The starting design was an 88-residue helical minibinder, modelled with its second, third and fourth helices and its C-terminal tail against a histidine phosphatase family protein from a Rhodospirillaceae bacterium. All structures and effects on binding were computed, not measured.

Target sequence: MYLLRHGQSEFNVIYGETRRDPGIRDPKLTQLGKTQAEDAGDFLKSFTATKIVSSPYWRALETATIIAAKLKLSIEVTPLTGERAVFECDVGSPASQLREEFPHIDFRSLKSESWWPDREEDLESLDRRCQRFRQDCENSRYEGAIFVTHWGFIRGLTNIRAQNCGILEFDPASNHPGGGTVVSNCDPC

Starting binder: GDEDEGEELGDLDQEELEERVRRWLRRHMERNESFEEFRRAYERFVGRFPDAVLVARTLLRLFEEMVRDSGLSEEFQDRFRYRLEYQL

Structure prediction before any mutation:
Amino acid sequence: MYLLRHGQSEFNVIYGETRRDPGIRDPKLTQLGKTQAEDAGDFLKSFTATKIVSSPYWRALETATIIAAKLKLSIEVTPLTGERAVFECDVGSPASQLREEFPHIDFRSLKSESWWPDREEDLESLDRRCQRFRQDCENSRYEGAIFVTHWGFIRGLTNIRAQNCGILEFDPASNHPGGGTVVSNCDPC
Amino acid sequence: GDEDEGEELGDLDQEELEERVRRWLRRHMERNESFEEFRRAYERFVGRFPDAVLVARTLLRLFEEMVRDSGLSEEFQDRFRYRLEYQL
């Protein structure tokens, strides 16, 4: 199975240059972020992928949509692989808005309108989500799945600091944290 | 003392930058700050310099040197490291 960090977003541009939170809620992909997602999709054509599983954050959904179109795969959604909620960018969009904006995606996995954390998530909570993710992945349901996720989740799961649209091969049966191998790295252009 | 150079600092040589970074790290490694408190202090410190990324990388590098013999818990170290390295 694979882990993929979403493409560059509006948050990443400002934070990457200034180290300051720009205060943008649920930021969208930049044009570069869309190009990164297209390139990631082309790279993934050489692999046997079965489905895409996206976090419900807009930046992940846009990345997943681009890749799904190139691979002709369905998209599933899970909040389990969301970013660690510490910045304004980690406030999500309401489920009703997501259904309206992404009519090709099934959001029934979202149990409430406000599916994201209502307060800062500590590292223990992130770690519990990562361990639950490993348990869920022991089922054959996710064999060959591409998980479109976030910097903090990948770090918590694997101890690897992924680049935007960086791709890891992931073994959920490995010792936690661990089991990631970088197979594509979209280092800054 | 006070900050004779004011709130915004120009380019410093490496030794002077590292001295200021070590002072900031010693101060904040002794505190149990919330993420929000840490972020405000971090942004204020980094914002004093023209190259925010260089300062962020220097903070992380010197933290890794200083933490080896700090006696800080592994939990504190991981939390502090996460805050310094976030999307760096």

Helices 2 and 3 met the target's T18 to D21 stretch, with several residues gathered around R19. On helix 4, D78 and E85 paired with target arginines and Y82 lay against target W151. In the tail, Y86 sat among the target's F11, Y15, F87 and W151. This design was the first reference, the running best on which each trial was built and against which it was judged.

In trial 1, E85Y sent computed binding sharply down. The glutamate had rested on target W151 and formed salt bridges with R155 and R161, whereas the variant could not be placed reliably. Losing a negative charge beside two arginines was the likely cause.

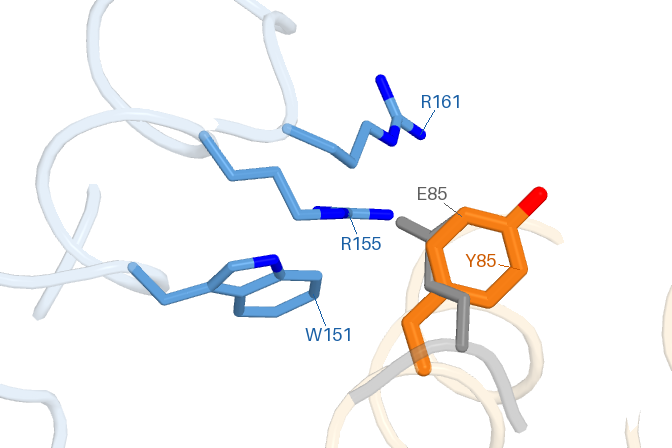
E85Y laid onto the earlier pose by target W151, R155 and R161, with the old side chain gray, the new one orange and target residues blue. Throughout, dashed lines are the polar contacts of just the one model drawn; the text counts only contacts that most of the models share.

Trial 2 combined F35I, E85F and Q87W, and computed binding fell steeply. F35 had touched target V86, F87 and E120, and Q87 had hydrogen-bonded to target R5 and N12. No dependable pose emerged. Removing the E85 charge may have sufficed, but the effects were not separated.

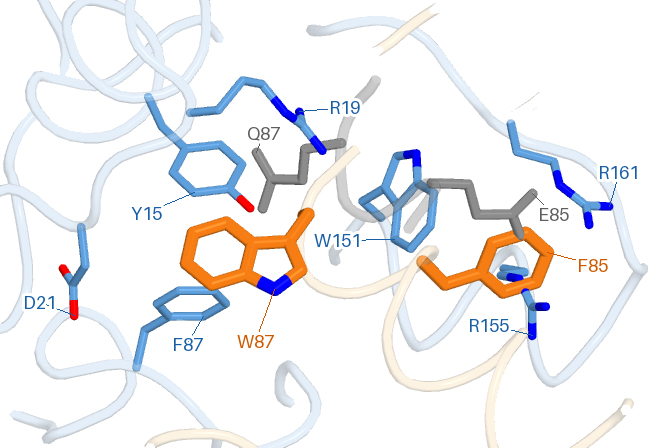
Q87W and E85F overlaid on the earlier pose, near target Y15, W151, R155 and R161.

With V46Q, E75R and L88W in trial 3, computed binding went far down. V46 and L88 had both leaned on target R19, while E75 had no lasting contact. The variant's placement was uncertain, so disturbed packing around R19 was only a possible explanation.

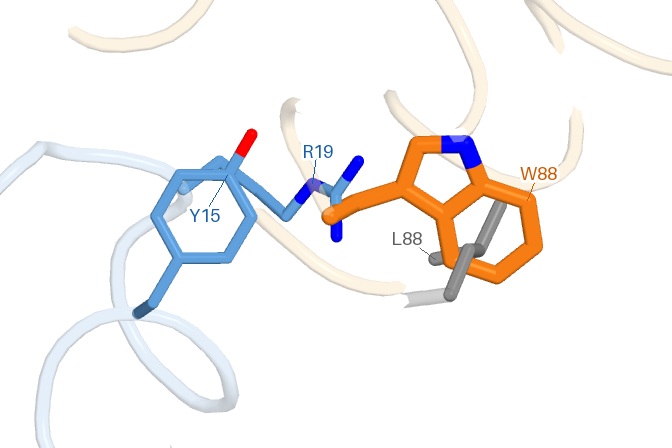
L88W on the earlier pose, beside target Y15 and R19.

D78N, in trial 4, lowered computed binding greatly. The aspartate had formed a salt bridge with target R155, and the variant had no well-defined pose. Asparagine is similar in size but neutral, which suggested that the charge mattered.

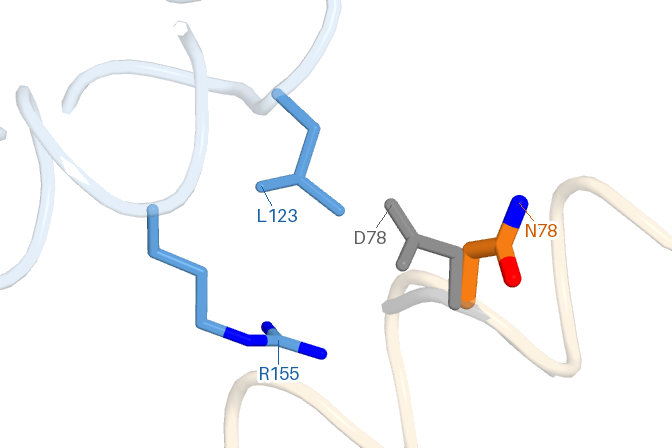
D78N with target L123 and R155.

Trial 5 tested Q87L, and computed binding dropped heavily. Leucine cannot make the glutamine's hydrogen bonds to target R5 and N12. The complex was poorly defined, but a greasy side chain plausibly suited this polar spot badly.

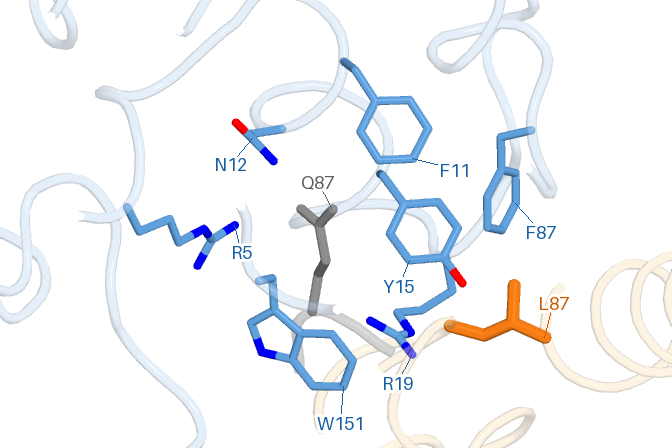
Q87L superimposed on the earlier pose, near target R5, N12 and W151.

In trial 6, E85I took computed binding far down, leaving no trustworthy pose. Like tyrosine and phenylalanine, isoleucine cannot form salt bridges with target R155 and R161, again pointing to a need for the acid.

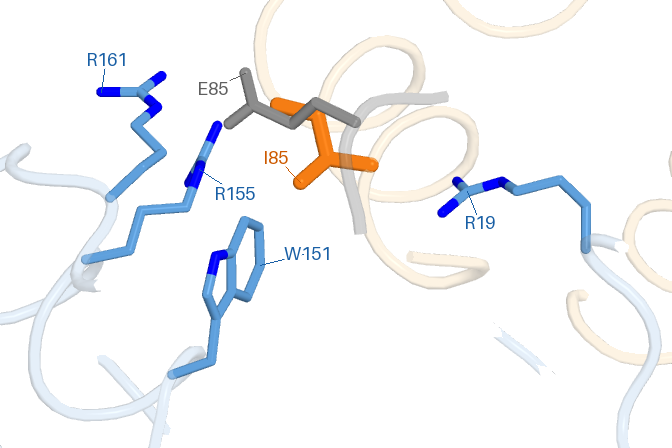
E85I on the earlier pose, with target R19, W151, R155 and R161.

Trial 7 introduced D13P, and computed binding went down. Neither residue at this binder loop position held a contact with the target, so the interface offered no explanation.

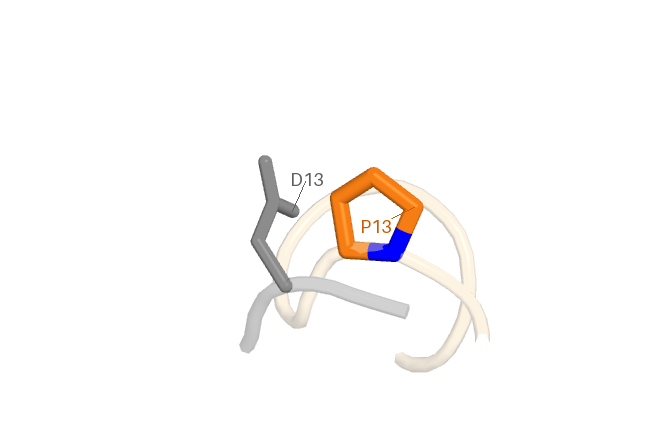
D13P, with no target residue near enough to draw.

E36M in trial 8 brought a large fall in computed binding. This helix 2 glutamate had no regular target partner, and the variant could not be positioned with confidence. The contacts did not account for the loss.

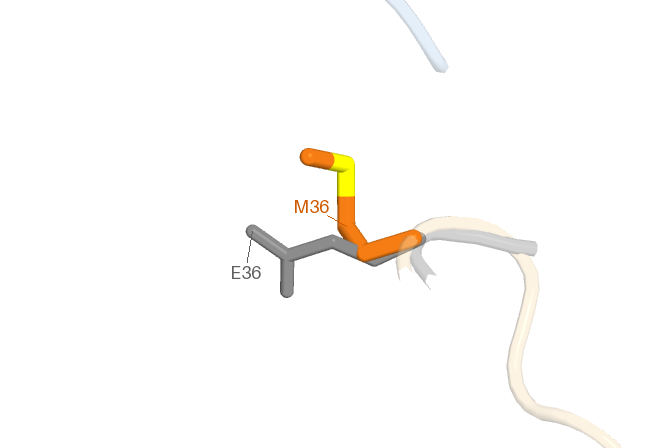
E36M laid onto the earlier pose, with no target residue in range.

In trial 9, D11V sent computed binding sharply up. Neither aspartate nor valine in this loop engaged the target steadily. Elsewhere, binder A52 gained packing with target R19, D78 a salt bridge with target R84, and R79 contact with target E120, while F35 left target V86, F87 and E120. The binder seemed to have settled differently, though the contacts did not show why. The D11V design became the reference.

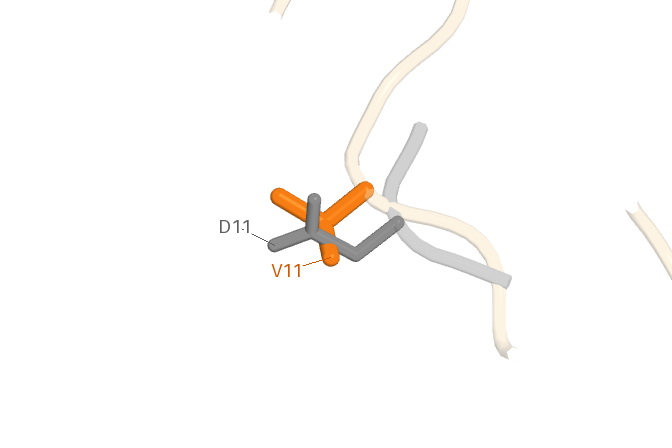
D11V, with no target residue close enough to show.

Trial 10 added E43K, A52L and R83H, and computed binding went down a long way. E43 had lain against target R20 and hydrogen-bonded to the D21 backbone; lysine did neither. H83 still touched target V86 and F87 but lacked the arginine's salt bridge to E120. L52 stayed on target T18 and R19, while binder A56 lost R19. The missing polar contacts were plausible causes, though no mutation was tested alone.

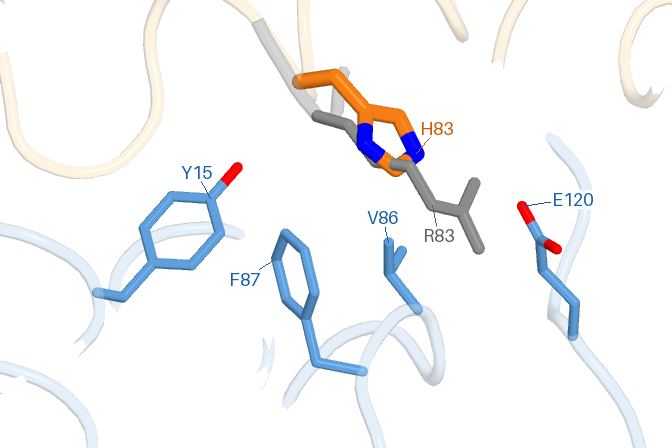
R83H among target Y15, V86, F87 and E120.

G47A, in trial 11, left computed binding essentially unchanged. Alanine, like glycine, only grazed target R20, so the added methyl apparently contributed little. It was not kept.

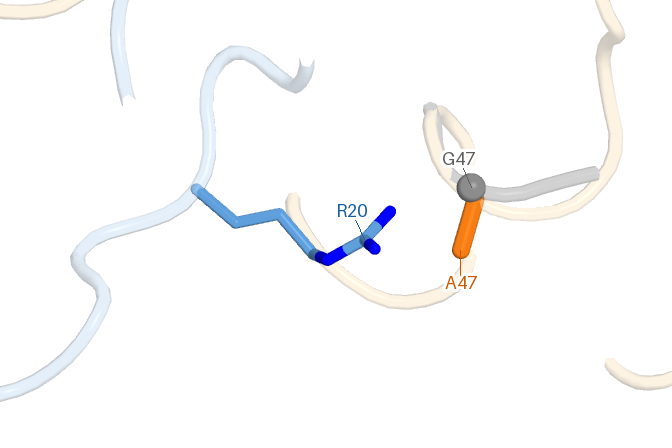
G47A next to target R20.

With R83Y in trial 12, computed binding held about level. Tyrosine gave up the salt bridge to target E120 but lay against Y15 and F87. Among other shifts, binder Y82 gained a hydrogen bond to target E83, and binder R79 lost its packing with E120. Gains may have offset losses, and the reference stood.

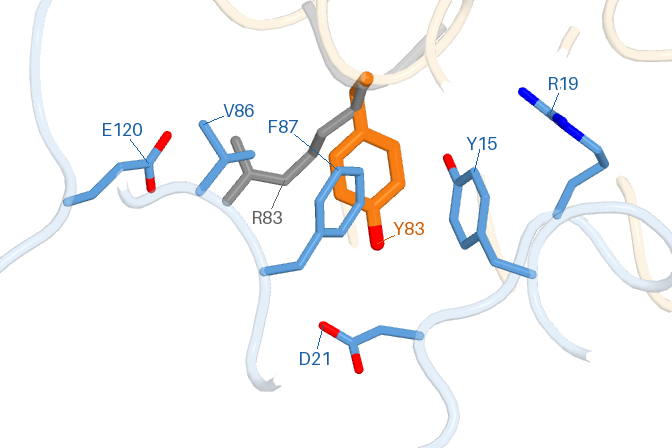
R83Y with target Y15, V86, F87 and E120.

Trial 13 combined V46I, G47A and L59A, and computed binding went up. I46 reached target R20 as well as R19, and A47 now rested against R20. Position 59 stayed out of contact, and binder Q87 traded a hydrogen bond to the target's N12 backbone for one to N164. Fuller nonpolar packing along the arginine side chains was a reasonable explanation, but G47A alone had been neutral and the other two were never isolated. All three joined D11V in the new reference.

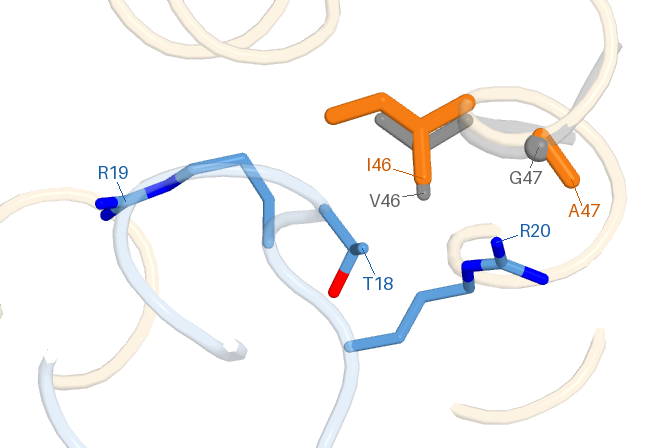
V46I and G47A beside target T18, R19 and R20.

In trial 14, V67A made no appreciable difference to computed binding and was not retained. Neither side chain had a stable target contact, although binder Q87 lost its hydrogen bond to target N164.

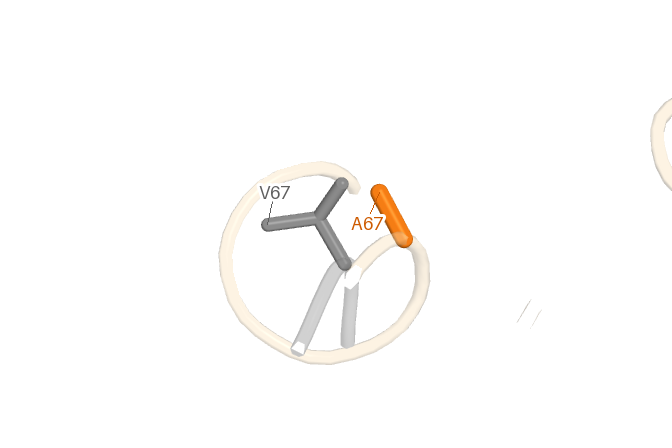
V67A, with no target residue within drawing distance.

V53D, Y82K and Y86V together drove computed binding far down in trial 15. Y82 had nestled against target R84, V86, W151 and G152, Y86 had occupied the target's aromatic cluster, and V53 had only brushed the surface. No reliable pose remained. Losing two large rings probably hurt, as might a lysine near target arginines, but the blame could not be divided.

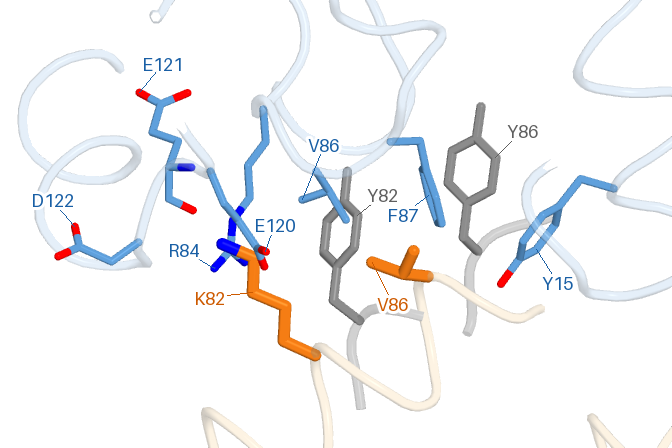
Y86V and Y82K overlaid on the earlier pose, near target Y15, R84, V86 and F87.

Trial 16 tested Q87E, and computed binding stayed about the same. Glutamate kept a hydrogen bond to target N12 and formed a salt bridge with R5, but lost N164, while binder E43 lost its bond to the target's D21 backbone. Either polar side chain seemed acceptable, and glutamine remained.

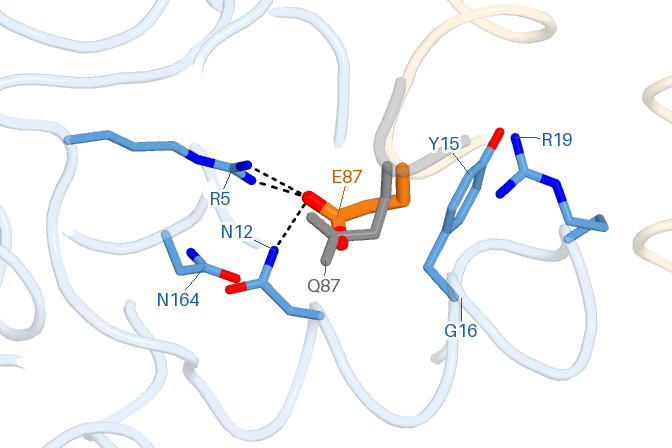
Q87E with target R5, N12, Y15 and N164.

With E30G, N32G and Q87G in trial 17, computed binding hardly moved, and the reference was kept. Positions 30 and 32 had no persistent target contacts before or after. G87 lost the glutamine's hydrogen bonds and only skimmed target W151, but binder Y86 picked up a bond to target R5, perhaps compensating.

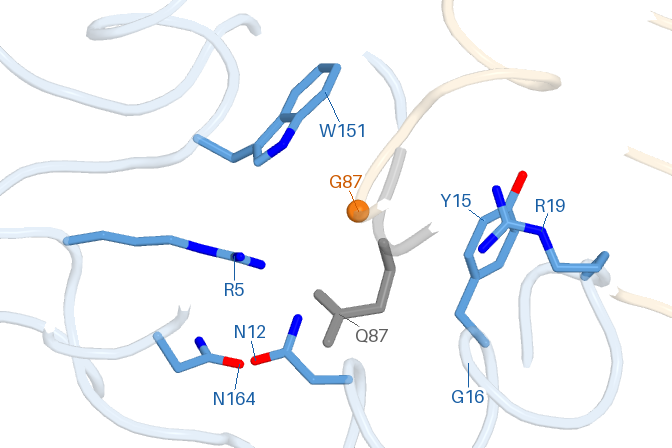
Q87G near target R5, N12, W151 and N164.

The best design overall came from trial 13 and carried D11V, V46I, G47A and L59A. Its computed binding was far above that of the start, and its interface was predicted with confidence.

Final binder: GDEDEGEELGVLDQEELEERVRRWLRRHMERNESFEEFRRAYERFIARFPDAVLVARTALRLFEEMVRDSGLSEEFQDRFRYRLEYQL

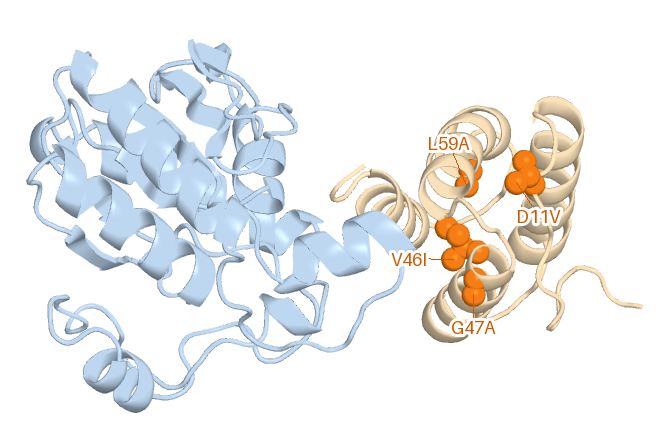
The final complex, with the target pale blue, the binder pale orange and side chains that differ from the start as orange spheres.

The predictions favored a binder that met this arginine-rich, partly aromatic site with acids and rings. In the best design, D78 paired with target R84 and E85 with target R155 and R161, while Y82 and Y86 lay against target W151 and its neighbours. On helix 2, E43 and the nonpolar I46 and A47 covered the target's R19 to D21 loop. Support for the tyrosines and helix 2 residues came only from contacts and combined mutations. Binder position 83 accepted arginine or tyrosine, and valine at 11 was strongly favored for no evident reason.

The predictions argued against removing the charge at binder positions 78 or 85, and against the unexplained D13P and E36M. Position 87 tolerated glutamine, glutamate or, alongside other mutations, glycine, so its hydrogen bonds appeared dispensable in the best design. Bulky hydrophobic residues there looked worth avoiding, although they were tried only on the starting design.